Client: What is the target, and where does the binder sit?

Consultant: It is a bacterial protein containing a polymerase nucleotidyl transferase domain. The binder, a nanobody, sits against a helical surface with hydrophobic residues flanked by charged ones.

Client: The target sequence is: MNKAIIDEAAAVLKSVLTDEFGDGIELTMFGSAVRGTYDRESDIDILVLLPFEPTTNIEETIFGIAFDIELKYNIVFGLIVYSGRFWNSELAATMPLHRNIEREGARI

The starting nanobody, numbered sequentially, is: QVQLVESGGGLVQVGGSLRLSCVVSGSRRSMIAMGWYRQAPGKRREMVADITILDITNYAGSVKGRFTISRDNAKKTSYLQMNNVKPEDTGVYYCRLDDLGDYWGQGTQVTVSS

A model of the two together, with the target as the first chain:
Amino acid sequence: MNKAIIDEAAAVLKSVLTDEFGDGIELTMFGSAVRGTYDRESDIDILVLLPFEPTTNIEETIFGIAFDIELKYNIVFGLIVYSGRFWNSELAATMPLHRNIEREGARI
Amino acid sequence: QVQLVESGGGLVQVGGSLRLSCVVSGSRRSMIAMGWYRQAPGKRREMVADITILDITNYAGSVKGRFTISRDNAKKTSYLQMNNVKPEDTGVYYCRLDDLGDYWGQGTQVTVSS
Repeated sequence: MNKAIIDEAAAVLKSVLTDEFGDGIELTMFGSAVRGTYDRESDIDILVLLPFEPTTNIEETIFGIAFDIELKYNIVFGLIVYSGRFWNSELAATMPLHRNIEREGARI
Repeated sequence: QVQLVESGGGLVQVGGSLRLSCVVSGSRRSMIAMGWYRQAPGKRREMVADITILDITNYAGSVKGRFTISRDNAKKTSYLQMNNVKPEDTGVYYCRLDDLGDYWGQGTQVTVSS
């Protein structure tokens, strides 16, 4: 698994989710894919921020799209889905994950 | 219903140029990848060129340096510029769309005459 495949898969995910949900979504890559420490078994970790509150149906659609891309590129995503409102709250700011992504995340 | 319509095929002299176009209609998704394939008489369909969502291009060795693939996302159109054509370029040229589905056009004939 190499950076070119990761970049293409991430771009496809962004494009399809934007088609489905509009330009208000935000995707940020984090974890080993950003640090360059990934291997074949590593997930491609992506934070998905929605401009509205996610419902079960919306999450199922997102993960379904991700699954199709995983099959196409022979990769595994690690998706985390939140609303932008929650992510920007004071409660979210206390999460270790929030600090890690703010420190090293790469916007897609 | 997604439709791909190729155009620009026809008769061209050896050493000449031809530009093929493929217009995508009926898709609500952005184009992810576009490709051109060809099938010569008595042969299997082969890849000629493709272009990824990041605009990375790939070419069959037999056309590299002579053909150029491009796309216009606003017009949902892919182009194949064929320069310095050779008799072995004769065949039916098919456009392919990858939008997580897999779609093909009906093909356009290119005939290279001496």

What touches what?

Consultant: All structures and outcomes here are computed, not measured. In the binder's CDR1, S30 hydrogen-bonds to target D19 and I32 rests on V12. In CDR2, T52, I53 and L54 cover target D7, E8, A11 and V12. In CDR3, D98 forms a salt bridge with target K72, and L100 lies against V16 and I69.

Client: With the binder replacement T52R, would it hold the target more firmly?

Consultant: No, far less firmly, by prediction. T52 packs against target E8, and the arginine design has no reliable placement. Opposite charges look attractive, but there may be no room for so long a side chain.

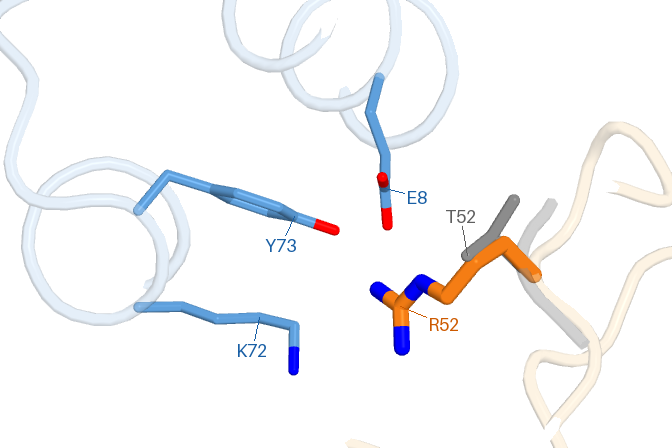
T52R laid onto the earlier pose near target E8, K72 and Y73, with the old side chain gray, the new one orange and target residues blue. Each close-up shows one of several predicted models, with close polar atoms joined by dashes; the text follows the consensus of the predictions, so the two can differ.

Client: What affinity change is expected from R28K, I32Y, I53V and L54I together?

Consultant: A large predicted decrease, with no dependable pose. Three replacements reshape the hydrophobic contact with target D7, E8, A11 and V12, but none can be blamed individually.

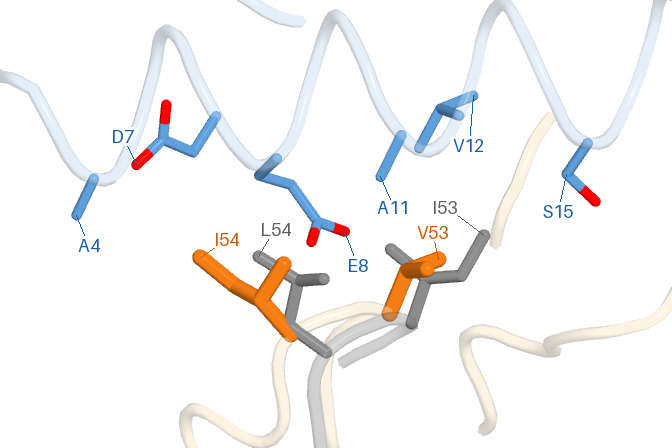
L54I and I53V near target D7, E8, A11 and V12.

Client: Is a design with R28K, A33H, M34I and I56T a stronger binder?

Consultant: Yes, it is predicted to be stronger, and becomes the incumbent with all four. CDR1's H33 now brushes target K72, where alanine makes no lasting contact. K28 grazes target D19 as arginine does, while positions 34 and 56 have no steady contact either way. The credit cannot be divided.

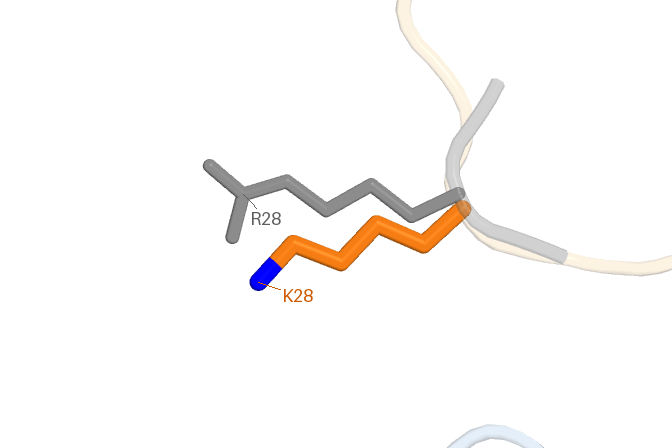
R28K, with no target residue close enough to draw.

Client: Is the reversal K28R predicted to strengthen or weaken binding?

Consultant: Neither; predicted binding stays about the same, and the incumbent keeps K28. Both positive side chains only skim target D19, so the preceding gain probably comes from among the other three replacements.

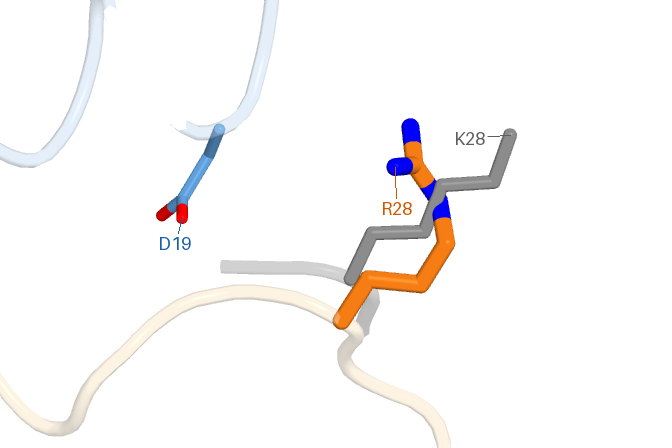
K28R near target D19.

Client: Would L54I alone give a firmer hold?

Consultant: No, the modelled hold is looser. Leucine packs against target D7, E8 and A11, whereas isoleucine misses A11. Branching nearer the backbone seems to suit this spot less well.

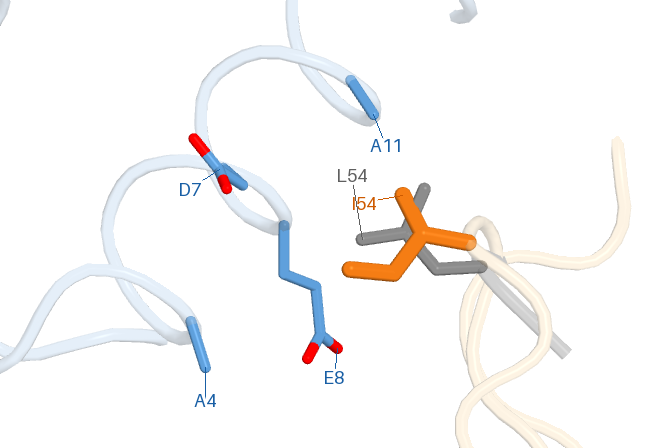
L54I near target D7, E8 and A11.

Client: What is the expected effect of T52S, I53L, L54F and L100G together?

Consultant: A large drop in predicted affinity, and no trustworthy pose. Glycine removes the side chain that, in the incumbent, lies against target D68, I69 and K72, while three CDR2 contacts change too. Any of these could be responsible.

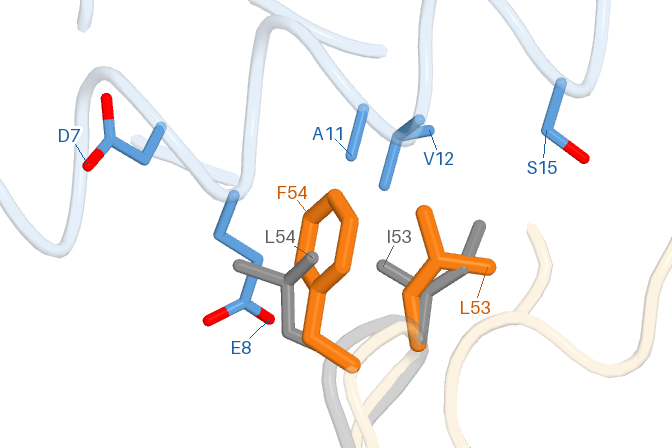
L54F and I53L laid onto the earlier pose near target D7, E8, A11 and V12.

Client: Is the T52I design stronger than the incumbent?

Consultant: No, it is predicted to be far weaker, and cannot be placed with confidence. Isoleucine keeps threonine's branching but, like arginine, adds bulk and lacks the hydroxyl. I infer that the spot beside target E8 suits something small and polar.

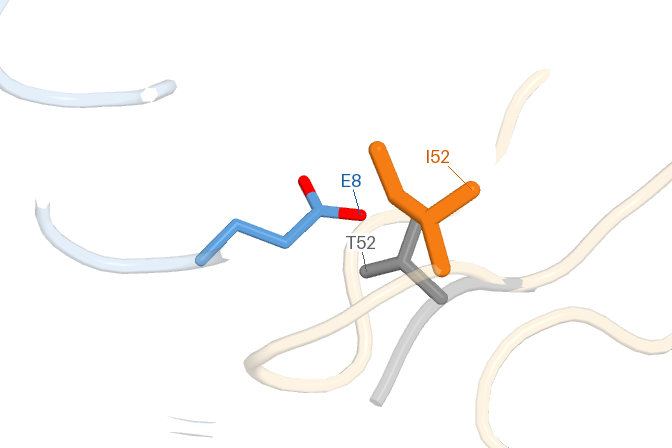
T52I laid onto the earlier pose beside target E8.

Client: Should R29S strengthen or weaken binding?

Consultant: It is predicted to weaken it greatly, leaving the pose uncertain. CDR1's R29 only grazes target V16 and D19, which hardly explains such a loss. Its charge may complement D19, or it may support the loop's shape.

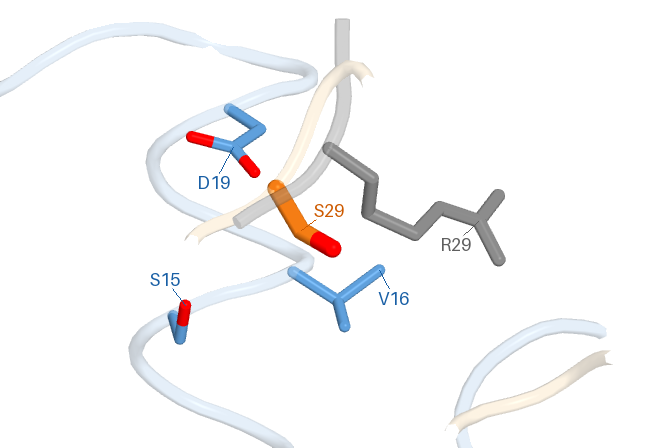
R29S near target S15, V16 and D19.

Client: With L54V, would the binder hold on more firmly?

Consultant: No, less firmly in the prediction. Valine keeps target E8 but loses D7 and A11, and a contact gained between binder L100 and target V16 does not compensate. Like isoleucine, valine apparently lacks leucine's reach.

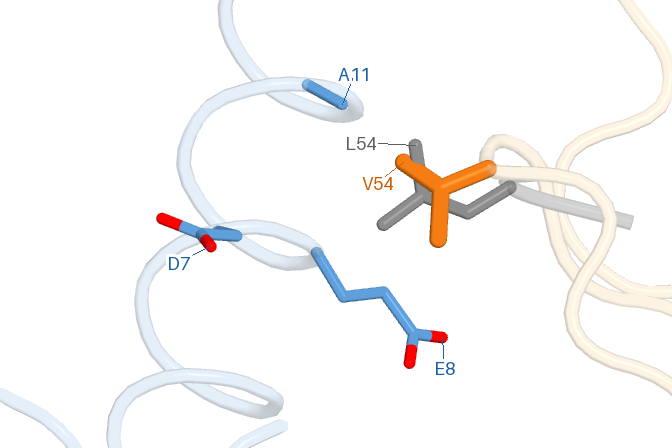
L54V near target D7, E8 and A11.

Client: What affinity change is expected for L100Y?

Consultant: A steep computed decrease, with no credible pose. Leucine fits against target I69 and the side chains of D68 and K72. A rigid ring with a polar tip may fit that surface poorly.

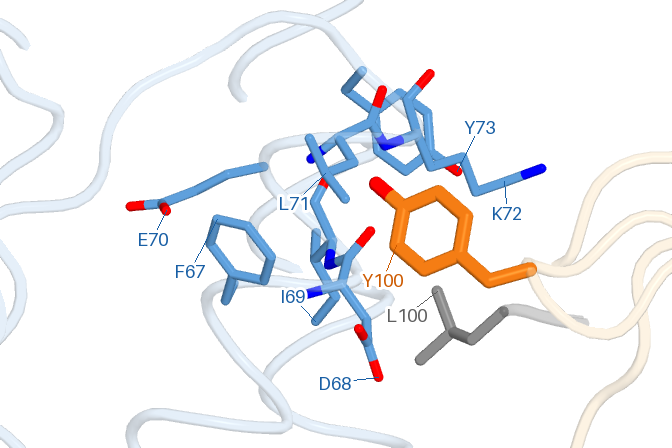
L100Y laid onto the earlier pose near target D68, I69 and K72.

Client: Is the D98N design a stronger binder?

Consultant: No, far weaker by prediction, without a reliable placement. D98 has a salt bridge and a backbone hydrogen bond with target K72. Asparagine is similar in size but neutral, which suggests that the charge matters.

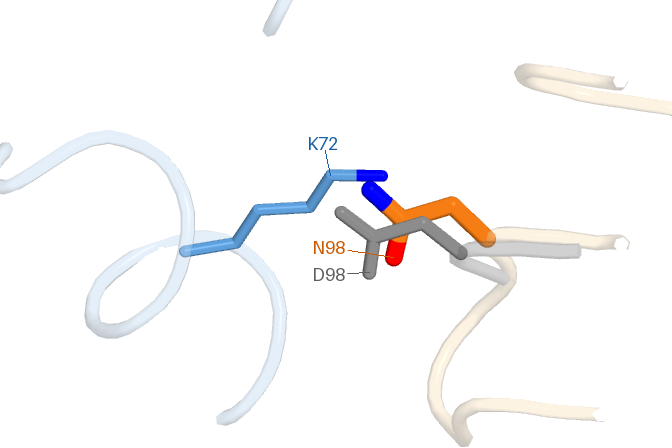
D98N beside target K72.

Client: Is I53Y predicted to strengthen or weaken binding?

Consultant: It is predicted to strengthen it, and this design becomes the incumbent. Tyrosine keeps isoleucine's packing on target A11 and V12, extends to S15 and hydrogen-bonds to it. Positions 53 and 54 gain backbone hydrogen bonds with target E8, T52 trades packing on E8 for a hydrogen bond, and H33 gains one to target K72. The ring seems to cover the hydrophobic patch while its hydroxyl reaches the polar edge.

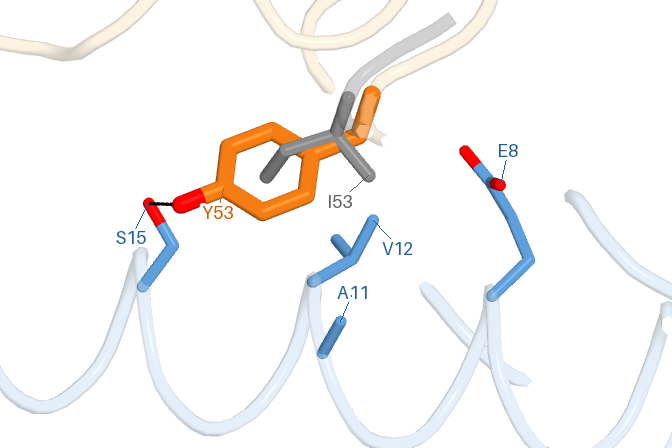
I53Y near target E8, A11, V12 and S15.

Client: Would L100H tighten the hold?

Consultant: No, the predicted hold is far looser and the pose unresolved. Histidine is smaller than tyrosine but also flat and polar, probably a poor substitute for leucine against target D68, I69 and K72.

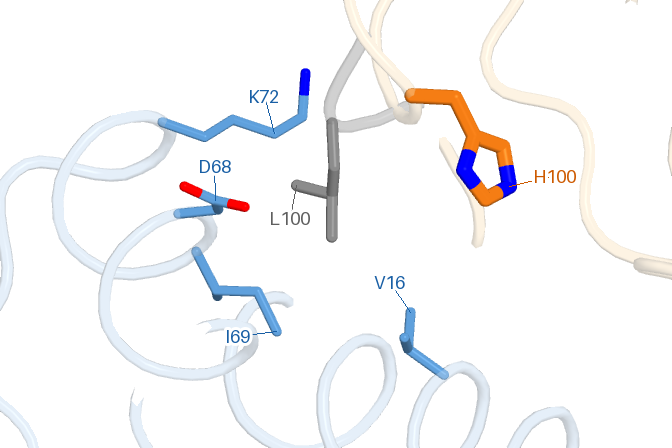
L100H laid onto the earlier pose near target V16, D68, I69 and K72.

Client: What is expected from L100Y now that Y53 is present?

Consultant: A large predicted decrease, again without a dependable pose. The added CDR2 contacts do not appear to make a ring acceptable in place of leucine beside target I69.

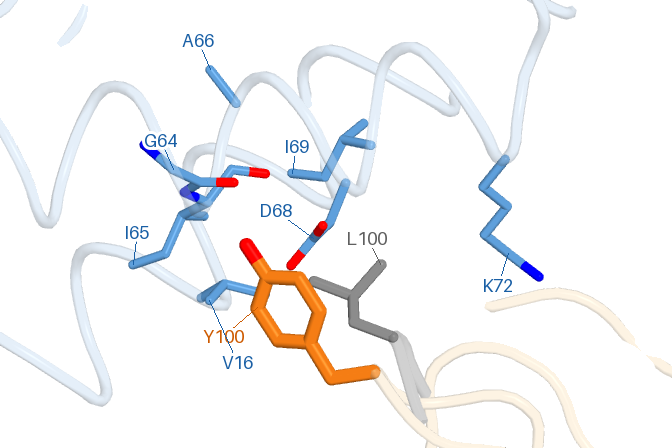
L100Y laid onto the earlier pose near target I65, D68, I69 and K72.

Client: Is the L54W design stronger than the incumbent?

Consultant: No, it is modelled as far weaker, with no convincing placement. Leucine packs on target D7, E8 and A11 and has a backbone hydrogen bond with E8. Tryptophan may be too bulky; taken with isoleucine and valine, this points to a need for leucine's particular shape.

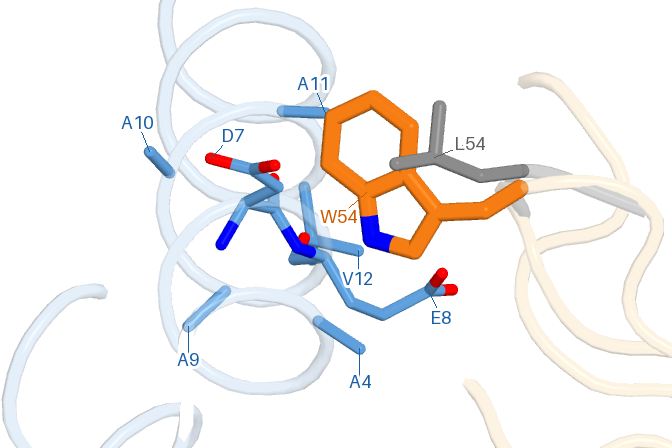
L54W laid onto the earlier pose near target D7, E8 and A11.

Client: Should D99N strengthen or weaken binding?

Consultant: It is predicted to strengthen it, and is carried forward. Neither residue at this CDR3 position touches the target steadily. Neighbouring D98 gains packing on target K72 and loses its backbone hydrogen bond there. The contacts leave the gain unexplained, though removing a negative charge near an acidic surface might help.

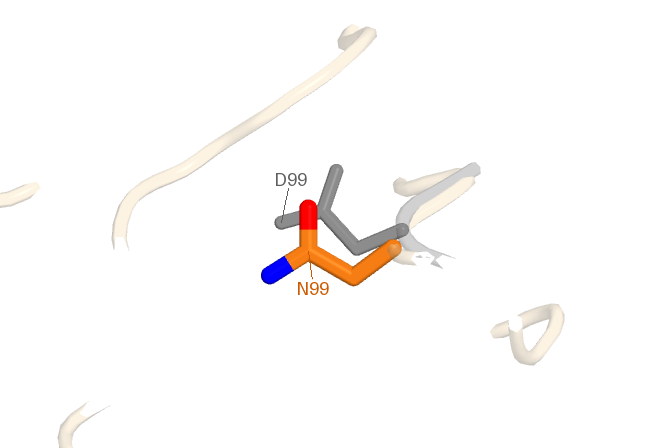
D99N, with no target residue close enough to draw.

Client: Which design is best overall?

Consultant: This one, carrying R28K, A33H, M34I, I53Y, I56T and D99N. It has a confidently modelled interface and is predicted to bind far better than the start.

Its sequence is: QVQLVESGGGLVQVGGSLRLSCVVSGSKRSMIHIGWYRQAPGKRREMVADITYLDTTNYAGSVKGRFTISRDNAKKTSYLQMNNVKPEDTGVYYCRLDNLGDYWGQGTQVTVSS

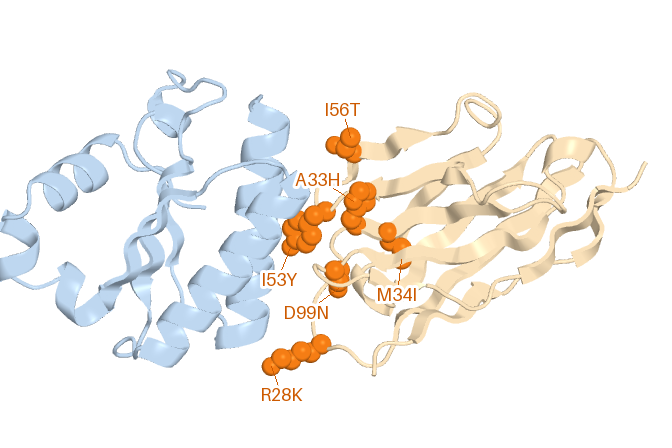
The final complex, with the target pale blue, the binder pale orange and side chains that differ from the start as orange spheres.

Client: What does this target want from a binder?

Consultant: The predictions favor three groups of contacts. Along target D7 to S15, they favor small, polar T52 bonding to E8, tyrosine at 53 spanning A11, V12 and S15, and leucine at 54 reaching D7, E8 and A11. Around target D68, I69 and K72, they favor a negative charge at binder 98 and aliphatic leucine at 100, with H33 also bonding to K72. In CDR1, they favor keeping R29, which ends up against target V16. Binder S30 and I32 contact D19 and V12, though neither is varied alone.

Binder position 28 accepts lysine or arginine, and 99 does better with asparagine than aspartate. The predictions argue against larger side chains at 52, early branching or tryptophan at 54, polar rings at 100, serine at 29 and loss of the charge at 98.